Nanobody substitutions against a HesB family protein

Target, a HesB family protein from Coxiellaceae: MTQAETIIEFTKAAYTHIQSLIKKRTEHSFFRLSIKKTGCSGYMYQPEIVENPKENDVLMKTAIGLSVAIDPKCLHMIKGTVVDYVKKDLGQYQLHFNNPNAIGACGCGESFHLKEE

Starting nanobody, numbered sequentially along the chain: QVQLVESGGALVQPGGSLRLSCAASGFISSAKYKRWYRQAPGKEREWVAGMISDYDGTSYEDSVKGRFTISRDDARNTVYLQMNSLKPEDTAVYYCNVGFSRSYWGQGTQVTVSS

Modelled complex:
Amino acid sequence: MTQAETIIEFTKAAYTHIQSLIKKRTEHSFFRLSIKKTGCSGYMYQPEIVENPKENDVLMKTAIGLSVAIDPKCLHMIKGTVVDYVKKDLGQYQLHFNNPNAIGACGCGESFHLKEE
Amino acid sequence: QVQLVESGGALVQPGGSLRLSCAASGFISSAKYKRWYRQAPGKEREWVAGMISDYDGTSYEDSVKGRFTISRDDARNTVYLQMNSLKPEDTAVYYCNVGFSRSYWGQGTQVTVSS
């Protein structure tokens, strides 16, 4: 089993929300994070709840106790991200990814750009 | 509005220790996260250490784990980075980053590790 250091962190609000989703599945499920390229230098976060991580996922357990699986392709790109669960301007709550390496993001926080790929 | 001022950067010999301080103008106990970053000449800024205020969760980049410790003093509104067993590759400008509803950065403090 490959273990990586904790590279992303979660606020209490995000943890609470994600754990409620995990309990609707099985309590041994993982929060899985990956990204999808959207153009030349754009990326979109793809959070999901999975019962089984993919074969090469980097597994970690955060200090708050959340089981996380990270697609190794995105590990470096998301380094330092804090996942929050925030109320948006229209009153809806959603996951928000605060990635200190991103140079731009949509208002919803679902996509970002990196400096020079 | 929150202002952050880093201090404690210096020239030290390999194997030496430094403690960096980041003094904040706002209550850091209400921050969602507190972080240290560094940027070496010609390199991208990289995350070094982080903590979340609510439960003292800490995390570290691999190359500093076991040598660096992030901590806080909420009464003094200060975040610290204790750096031990310093190596030449730790030479960089170190930045404090604190997140509330928005993220704030300091101006940085220079750490140089050279014999």

All structures and outcomes here are computed, and no affinity has been measured.

Round 1. Y55->T changes a CDR2 tyrosine that hydrogen-bonds to the backbone of target F10 and packs against target A63 and I64. With Y55->T in place, predicted binding falls sharply from that of the starting design. The variant has no reliable pose. In this setting, threonine may be too short to span the tyrosine's partners.

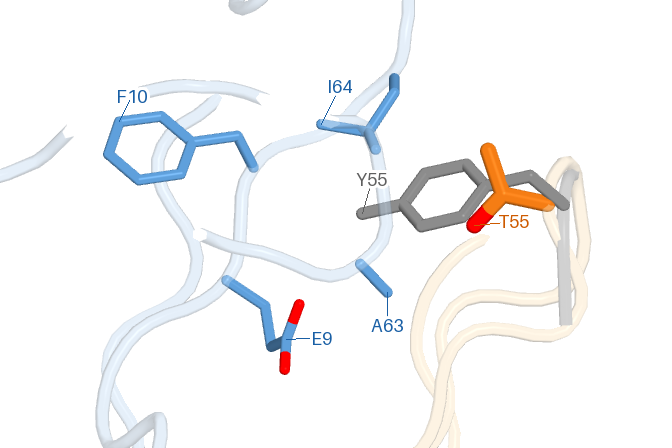
Y55->T, laid onto the earlier pose near target E9, F10, A63 and I64, with the old side chain gray, the new one orange and target residues blue. Dashes in these pictures mark polar contacts in a single prediction; some don't hold up in repeat predictions, and the text doesn't count them.

Round 2. Y55->L replaces the same tyrosine, again in the starting design. In silico, the variant's affinity declines steeply relative to the running best. No dependable pose emerges. Leucine is hydrophobic but lacks the ring and hydroxyl, which suggests that greasy bulk alone cannot stand in for tyrosine here.

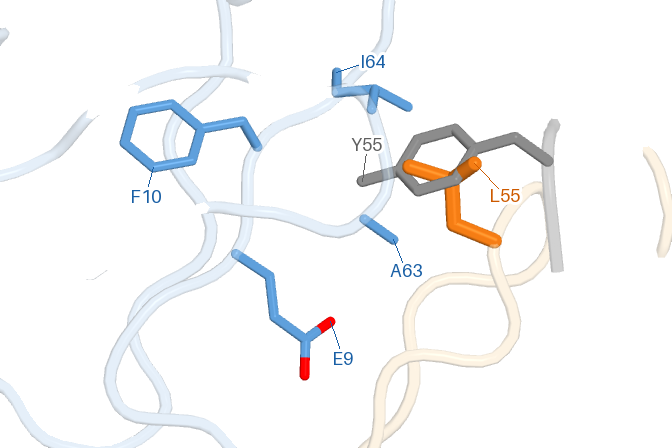
Y55->L beside target E9, F10, A63 and I64.

Round 3. S59->T adds a methyl group to a CDR2 serine that rests against target T6. The substitution improves predicted binding to the target, and the variant becomes the running best. T59 keeps the T6 contact and also packs against target E9 and G80. The small branch probably fills space between these loop residues while preserving the hydroxyl.

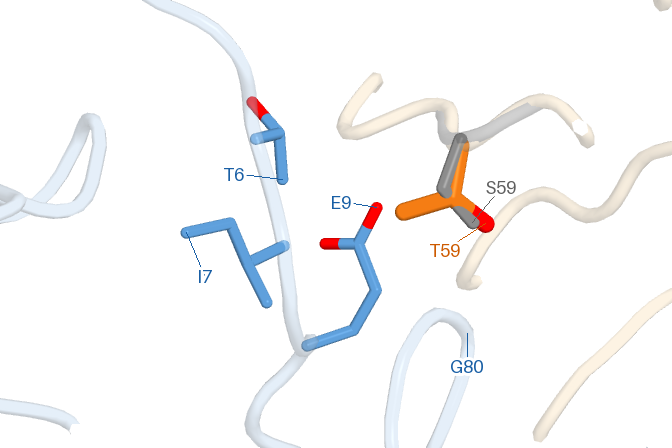
S59->T among target T6, I7, E9 and G80, with the old binder laid onto the new pose.

Round 4. Y33->A, I52->V, Y55->T and S103->N enter together. In the running best, Y33 of CDR1 packs on target V82 and N98 and hydrogen-bonds to N98. I52 of CDR2 lies against target E9, F10 and T11. Y55 hydrogen-bonds to target E9 and the F10 backbone and touches A63, while S103 of CDR3 has no lasting contact. Under this variant, interaction with the target is expected to be about the same, and the running best stays.

The pose shifts. A33 keeps only target V82, V52 meets E9, T11 and V82, T55 moves to K12 and I64, and N103 reaches P100. Elsewhere, binder R35 gains a hydrogen bond to the target G80 backbone, binder W47 trades target P100 for I7, and binder T59 loses target G80. The salt bridge to target K79 passes from binder D62 to E61. Y55->T is thus tolerated in this company, perhaps because the shifted pose offers compensating contacts.

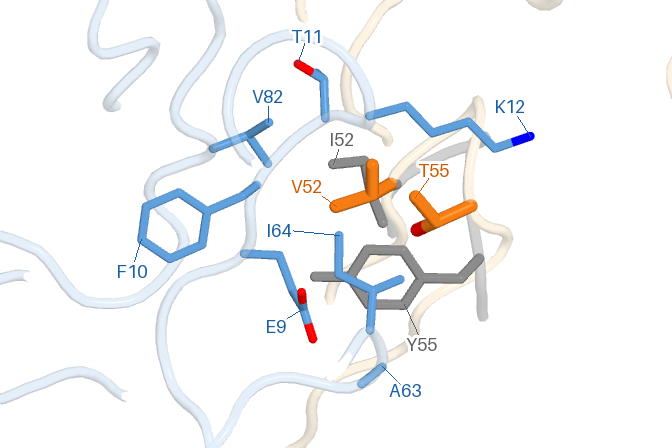
I52->V and Y55->T near target E9, F10, T11, K12, I64 and V82.

Round 5. D54->T replaces a CDR2 aspartate that hydrogen-bonds to the backbone of target K12, a helix residue. With D54->T in place, modelled binding drops a long way. T54 finds no stable partner, and binder I52 loses target F10 and T11 while gaining V82. The carboxylate may be holding this part of CDR2 against the target, a job that a neutral, branched side chain seems unable to take over.

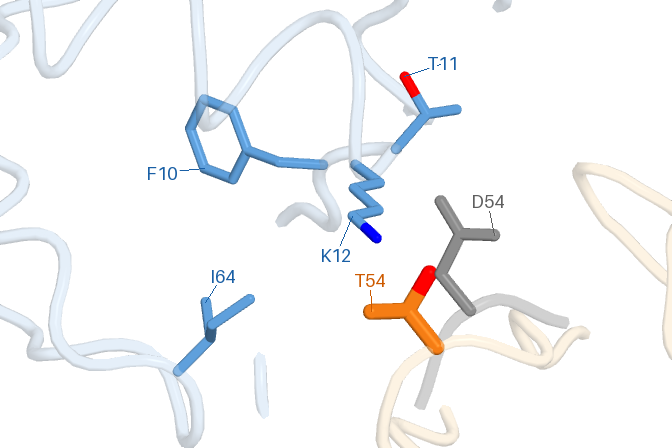
D54->T near target F10, T11, K12 and I64.

Round 6. Y33->T in CDR1 is combined with D54->L, G57->V and T58->E in CDR2. Beforehand, Y33 engages target V82 and N98, D54 bonds to the target K12 backbone, G57 grazes target E9, and the T58 backbone hydrogen-bonds to E9. In silico, affinity declines greatly relative to the running best. The complex cannot be placed with confidence. Losing the aspartate fits round 5, and a glutamate near target E9 could add repulsion, but no single substitution can be blamed.

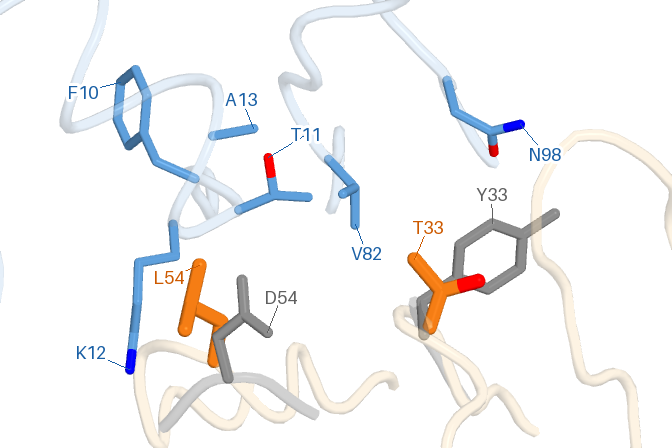
Y33->T and D54->L, laid onto the earlier pose near target F10, K12, V82 and N98.

Round 7. Y33->L, R35->W, D54->Y and Y55->K alter both CDR1 and CDR2. R35 hydrogen-bonds to the side chain and backbone of target N98 and packs on P100. Y33 sits on target V82 and N98, D54 holds the K12 backbone, and Y55 engages E9, F10 and A63. The set severely impairs predicted binding to the target. It yields no trustworthy pose. Tryptophan is unlikely to reproduce arginine's flexible hydrogen bonding, although polar contacts are disturbed at every changed position and their effects cannot be separated.

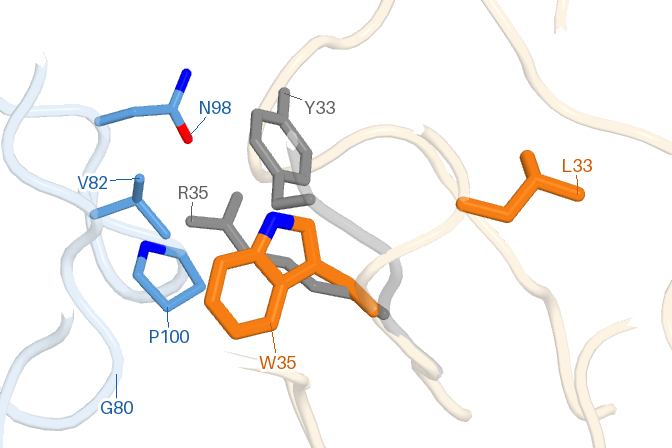
R35->W and Y33->L, laid onto the earlier pose near target G80, V82, N98 and P100.

Round 8. K32->H in CDR1 accompanies I52->A, D54->Y and G57->L in CDR2. K32 forms a salt bridge with target D84 on a strand. I52 covers target E9, F10 and T11, D54 bonds to the K12 backbone, and G57 brushes E9. Under this variant, interaction with the target is predicted to be strongly disfavoured. The modelling settles on no credible pose. A mostly neutral histidine would weaken the salt bridge and alanine would offer less packing surface, but the loss of D54 might be enough by itself.

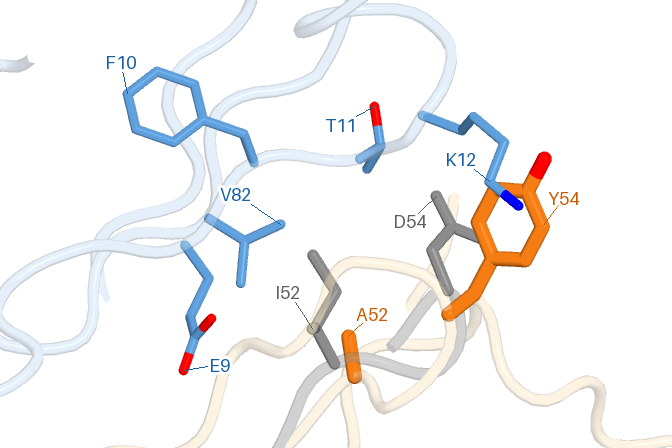
I52->A and D54->Y, laid onto the earlier pose near target E9, F10, T11, K12 and V82.

Round 9. T58->G removes the side chain of a CDR2 residue whose backbone hydrogen-bonds to target E9. With T58->G in place, predicted binding rises, and this variant, which retains T59, becomes the running best. G58 only skims target T6. Binder I52 exchanges target T11 for V82, and binder Y55 loses its hydrogen bond to target E9. The contacts do not readily explain the gain, though glycine's backbone freedom may let CDR2 settle more comfortably.

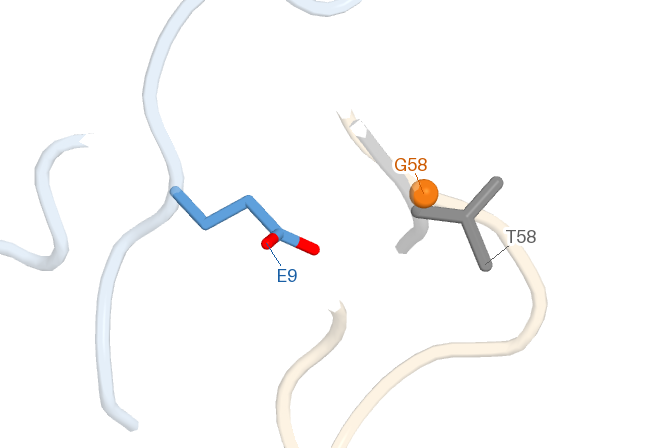
T58->G beside target E9.

Round 10. D56->N neutralizes a CDR2 aspartate that has no persistent contact with the target. In silico, the variant's affinity is on par with the running best, and the substitution is not carried forward. N56 also stays clear of the target, which is probably why the charge matters so little.

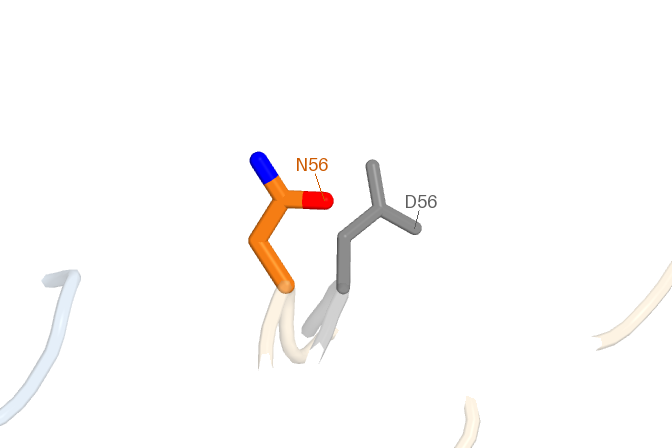
D56->N, with no target residue close enough to be drawn.

Round 11. I52->Q puts a polar amide where the CDR2 isoleucine packs against target E9, F10 and V82. The substitution greatly impairs modelled binding to the target. The nanobody adopts a different pose, with Q52 hydrogen-bonded to target R25. The original patch probably prefers a compact nonpolar side chain, since burying an unpaired amide is costly.

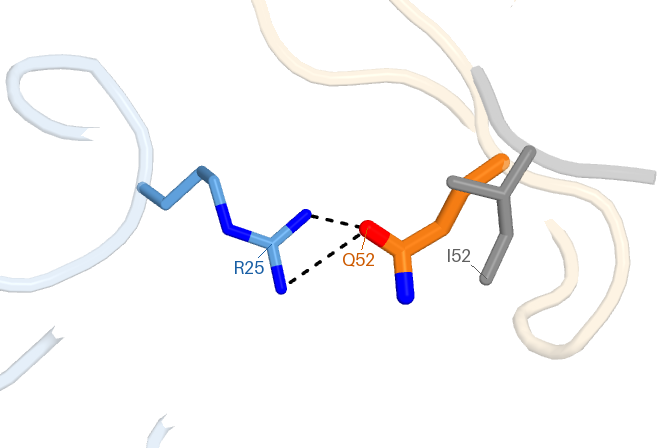
I52->Q beside target R25, with the old binder laid onto the new pose.

Round 12. G50->Y places a large ring at a CDR2 glycine that lightly contacts target E9. Under the G50->Y variant, interaction with the target is expected to be heavily disfavoured. No convincing pose is found. The target probably lies too close to this stretch of binder backbone to leave room for tyrosine.

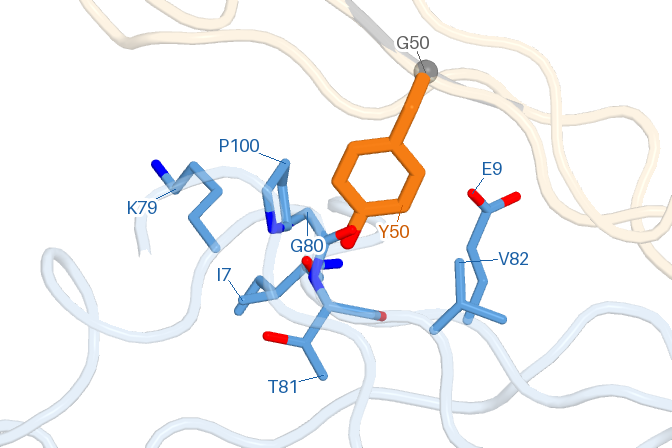
G50->Y, laid onto the earlier pose among target I7, E9, G80, V82 and P100.

Round 13. T59->S restores the original serine, now next to G58, where threonine packs against target T6, I7, E9 and G80. With T59->S in place, predicted binding falls steeply. S59 makes only glancing contact with target T6, E9 and G80 and loses I7. Together with round 3, this points to the methyl group as what makes the fit snug.

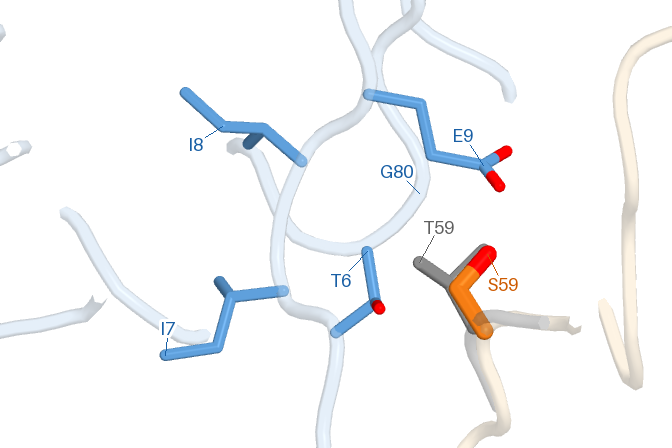
T59->S among target T6, I7, E9 and G80.

Round 14. Y33->N shortens the CDR1 tyrosine, which in the running best packs on target N98. In silico, the variant's affinity declines far below that of the running best. Its pose is too uncertain to read. A small polar amide may be a poor cover for this strand surface. A ring is not indispensable in every setting, however, as alanine is tolerated alongside the other substitutions of round 4.

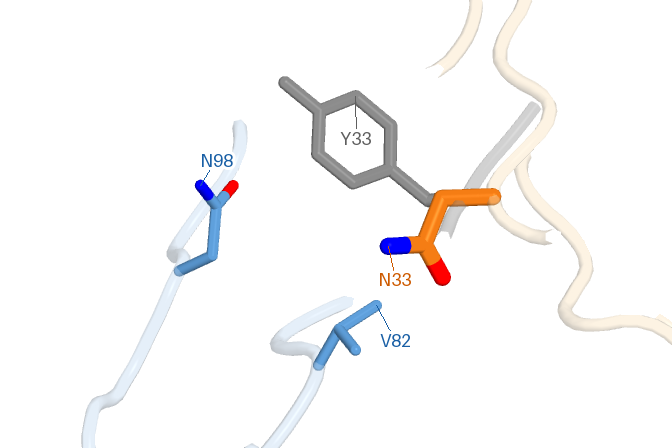
Y33->N, laid onto the earlier pose near target V82 and N98.

Round 15. T59->Y enlarges the CDR2 residue nestled among target T6, I7, E9 and G80. The substitution markedly impairs predicted binding to the target. Y59 still packs on target E9 and G80 but loses T6 and I7. The site appears selective for size, with serine too small and tyrosine too bulky to sit as threonine does.

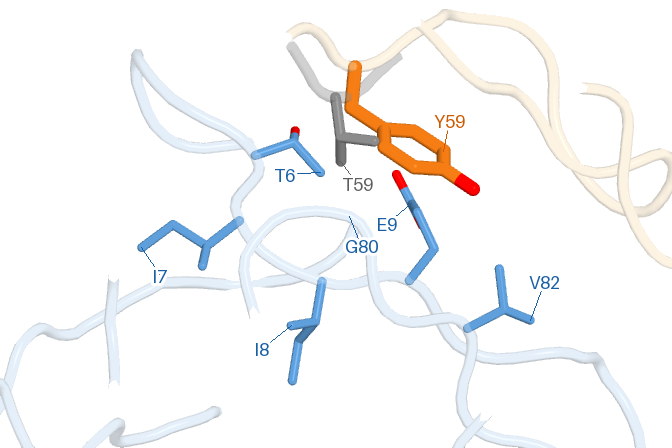
T59->Y near target T6, I7, E9, G80 and V82.

Round 16. Y33->F and I52->V are combined with G99->Y and F100->Y in CDR3. Y33 rests on target N98, I52 packs on target E9, F10 and V82, and neither CDR3 residue has a regular contact. Under this variant, interaction with the target is predicted to be favoured, and it becomes the running best. F33 packs on both target V82 and N98, and V52 keeps the isoleucine's partners. Binder Y99 just grazes target N98, binder Y100 stays out of contact, and binder R35 gains a hydrogen bond to the target G80 backbone. Closer nonpolar packing around target V82 is a plausible reason, but no substitution is isolated.

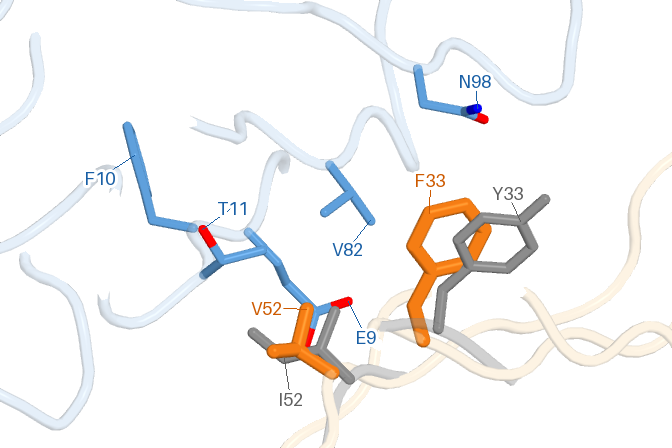
I52->V and Y33->F near target E9, F10, T11, V82 and N98.

The round 16 variant is the best overall, with a confidently modelled interface and far better predicted binding than the start. It carries Y33->F, I52->V, T58->G, S59->T, G99->Y and F100->Y.

Final nanobody: QVQLVESGGALVQPGGSLRLSCAASGFISSAKFKRWYRQAPGKEREWVAGMVSDYDGGTYEDSVKGRFTISRDDARNTVYLQMNSLKPEDTAVYYCNVYYSRSYWGQGTQVTVSS

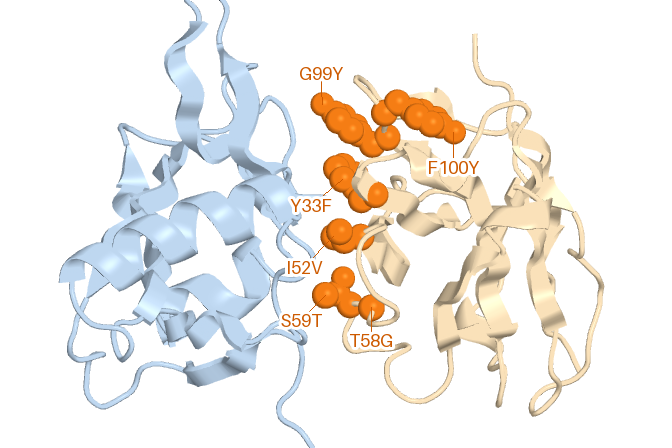
The whole final complex, with the target pale blue, the binder pale orange and side chains that differ from the start as orange spheres.

For this target, the predictions favour a closely fitted CDR2. The clearest preference is threonine at binder position 59, against target T6, I7, E9 and G80, with glycine beside it at 58. Binder position 52 suits a branched nonpolar residue, valine or isoleucine, over target E9, F10 and V82. Binder D54, next to target K12, and G50 are best kept. Binder Y55 resists the single replacements tried, although it has no clear contact in the final model.

In CDR1, the favoured design has an aromatic ring at 33 over target V82 and N98, a lysine at 32 paired with target D84, and an arginine at 35 bonding to target N98 and the G80 backbone. The case for these last two rests mainly on their modelled contacts, as neither is changed alone. The same holds for the untested framework, where binder Y37 and W47 cover target P100, and binder E44, D62 and K65 form salt bridges with target K115, K79 and E5, respectively.

The predictions argue against large rings at binder positions 50 and 59, a return to serine at 59, polar amides at 33 and 52, and giving up the aspartate at 54.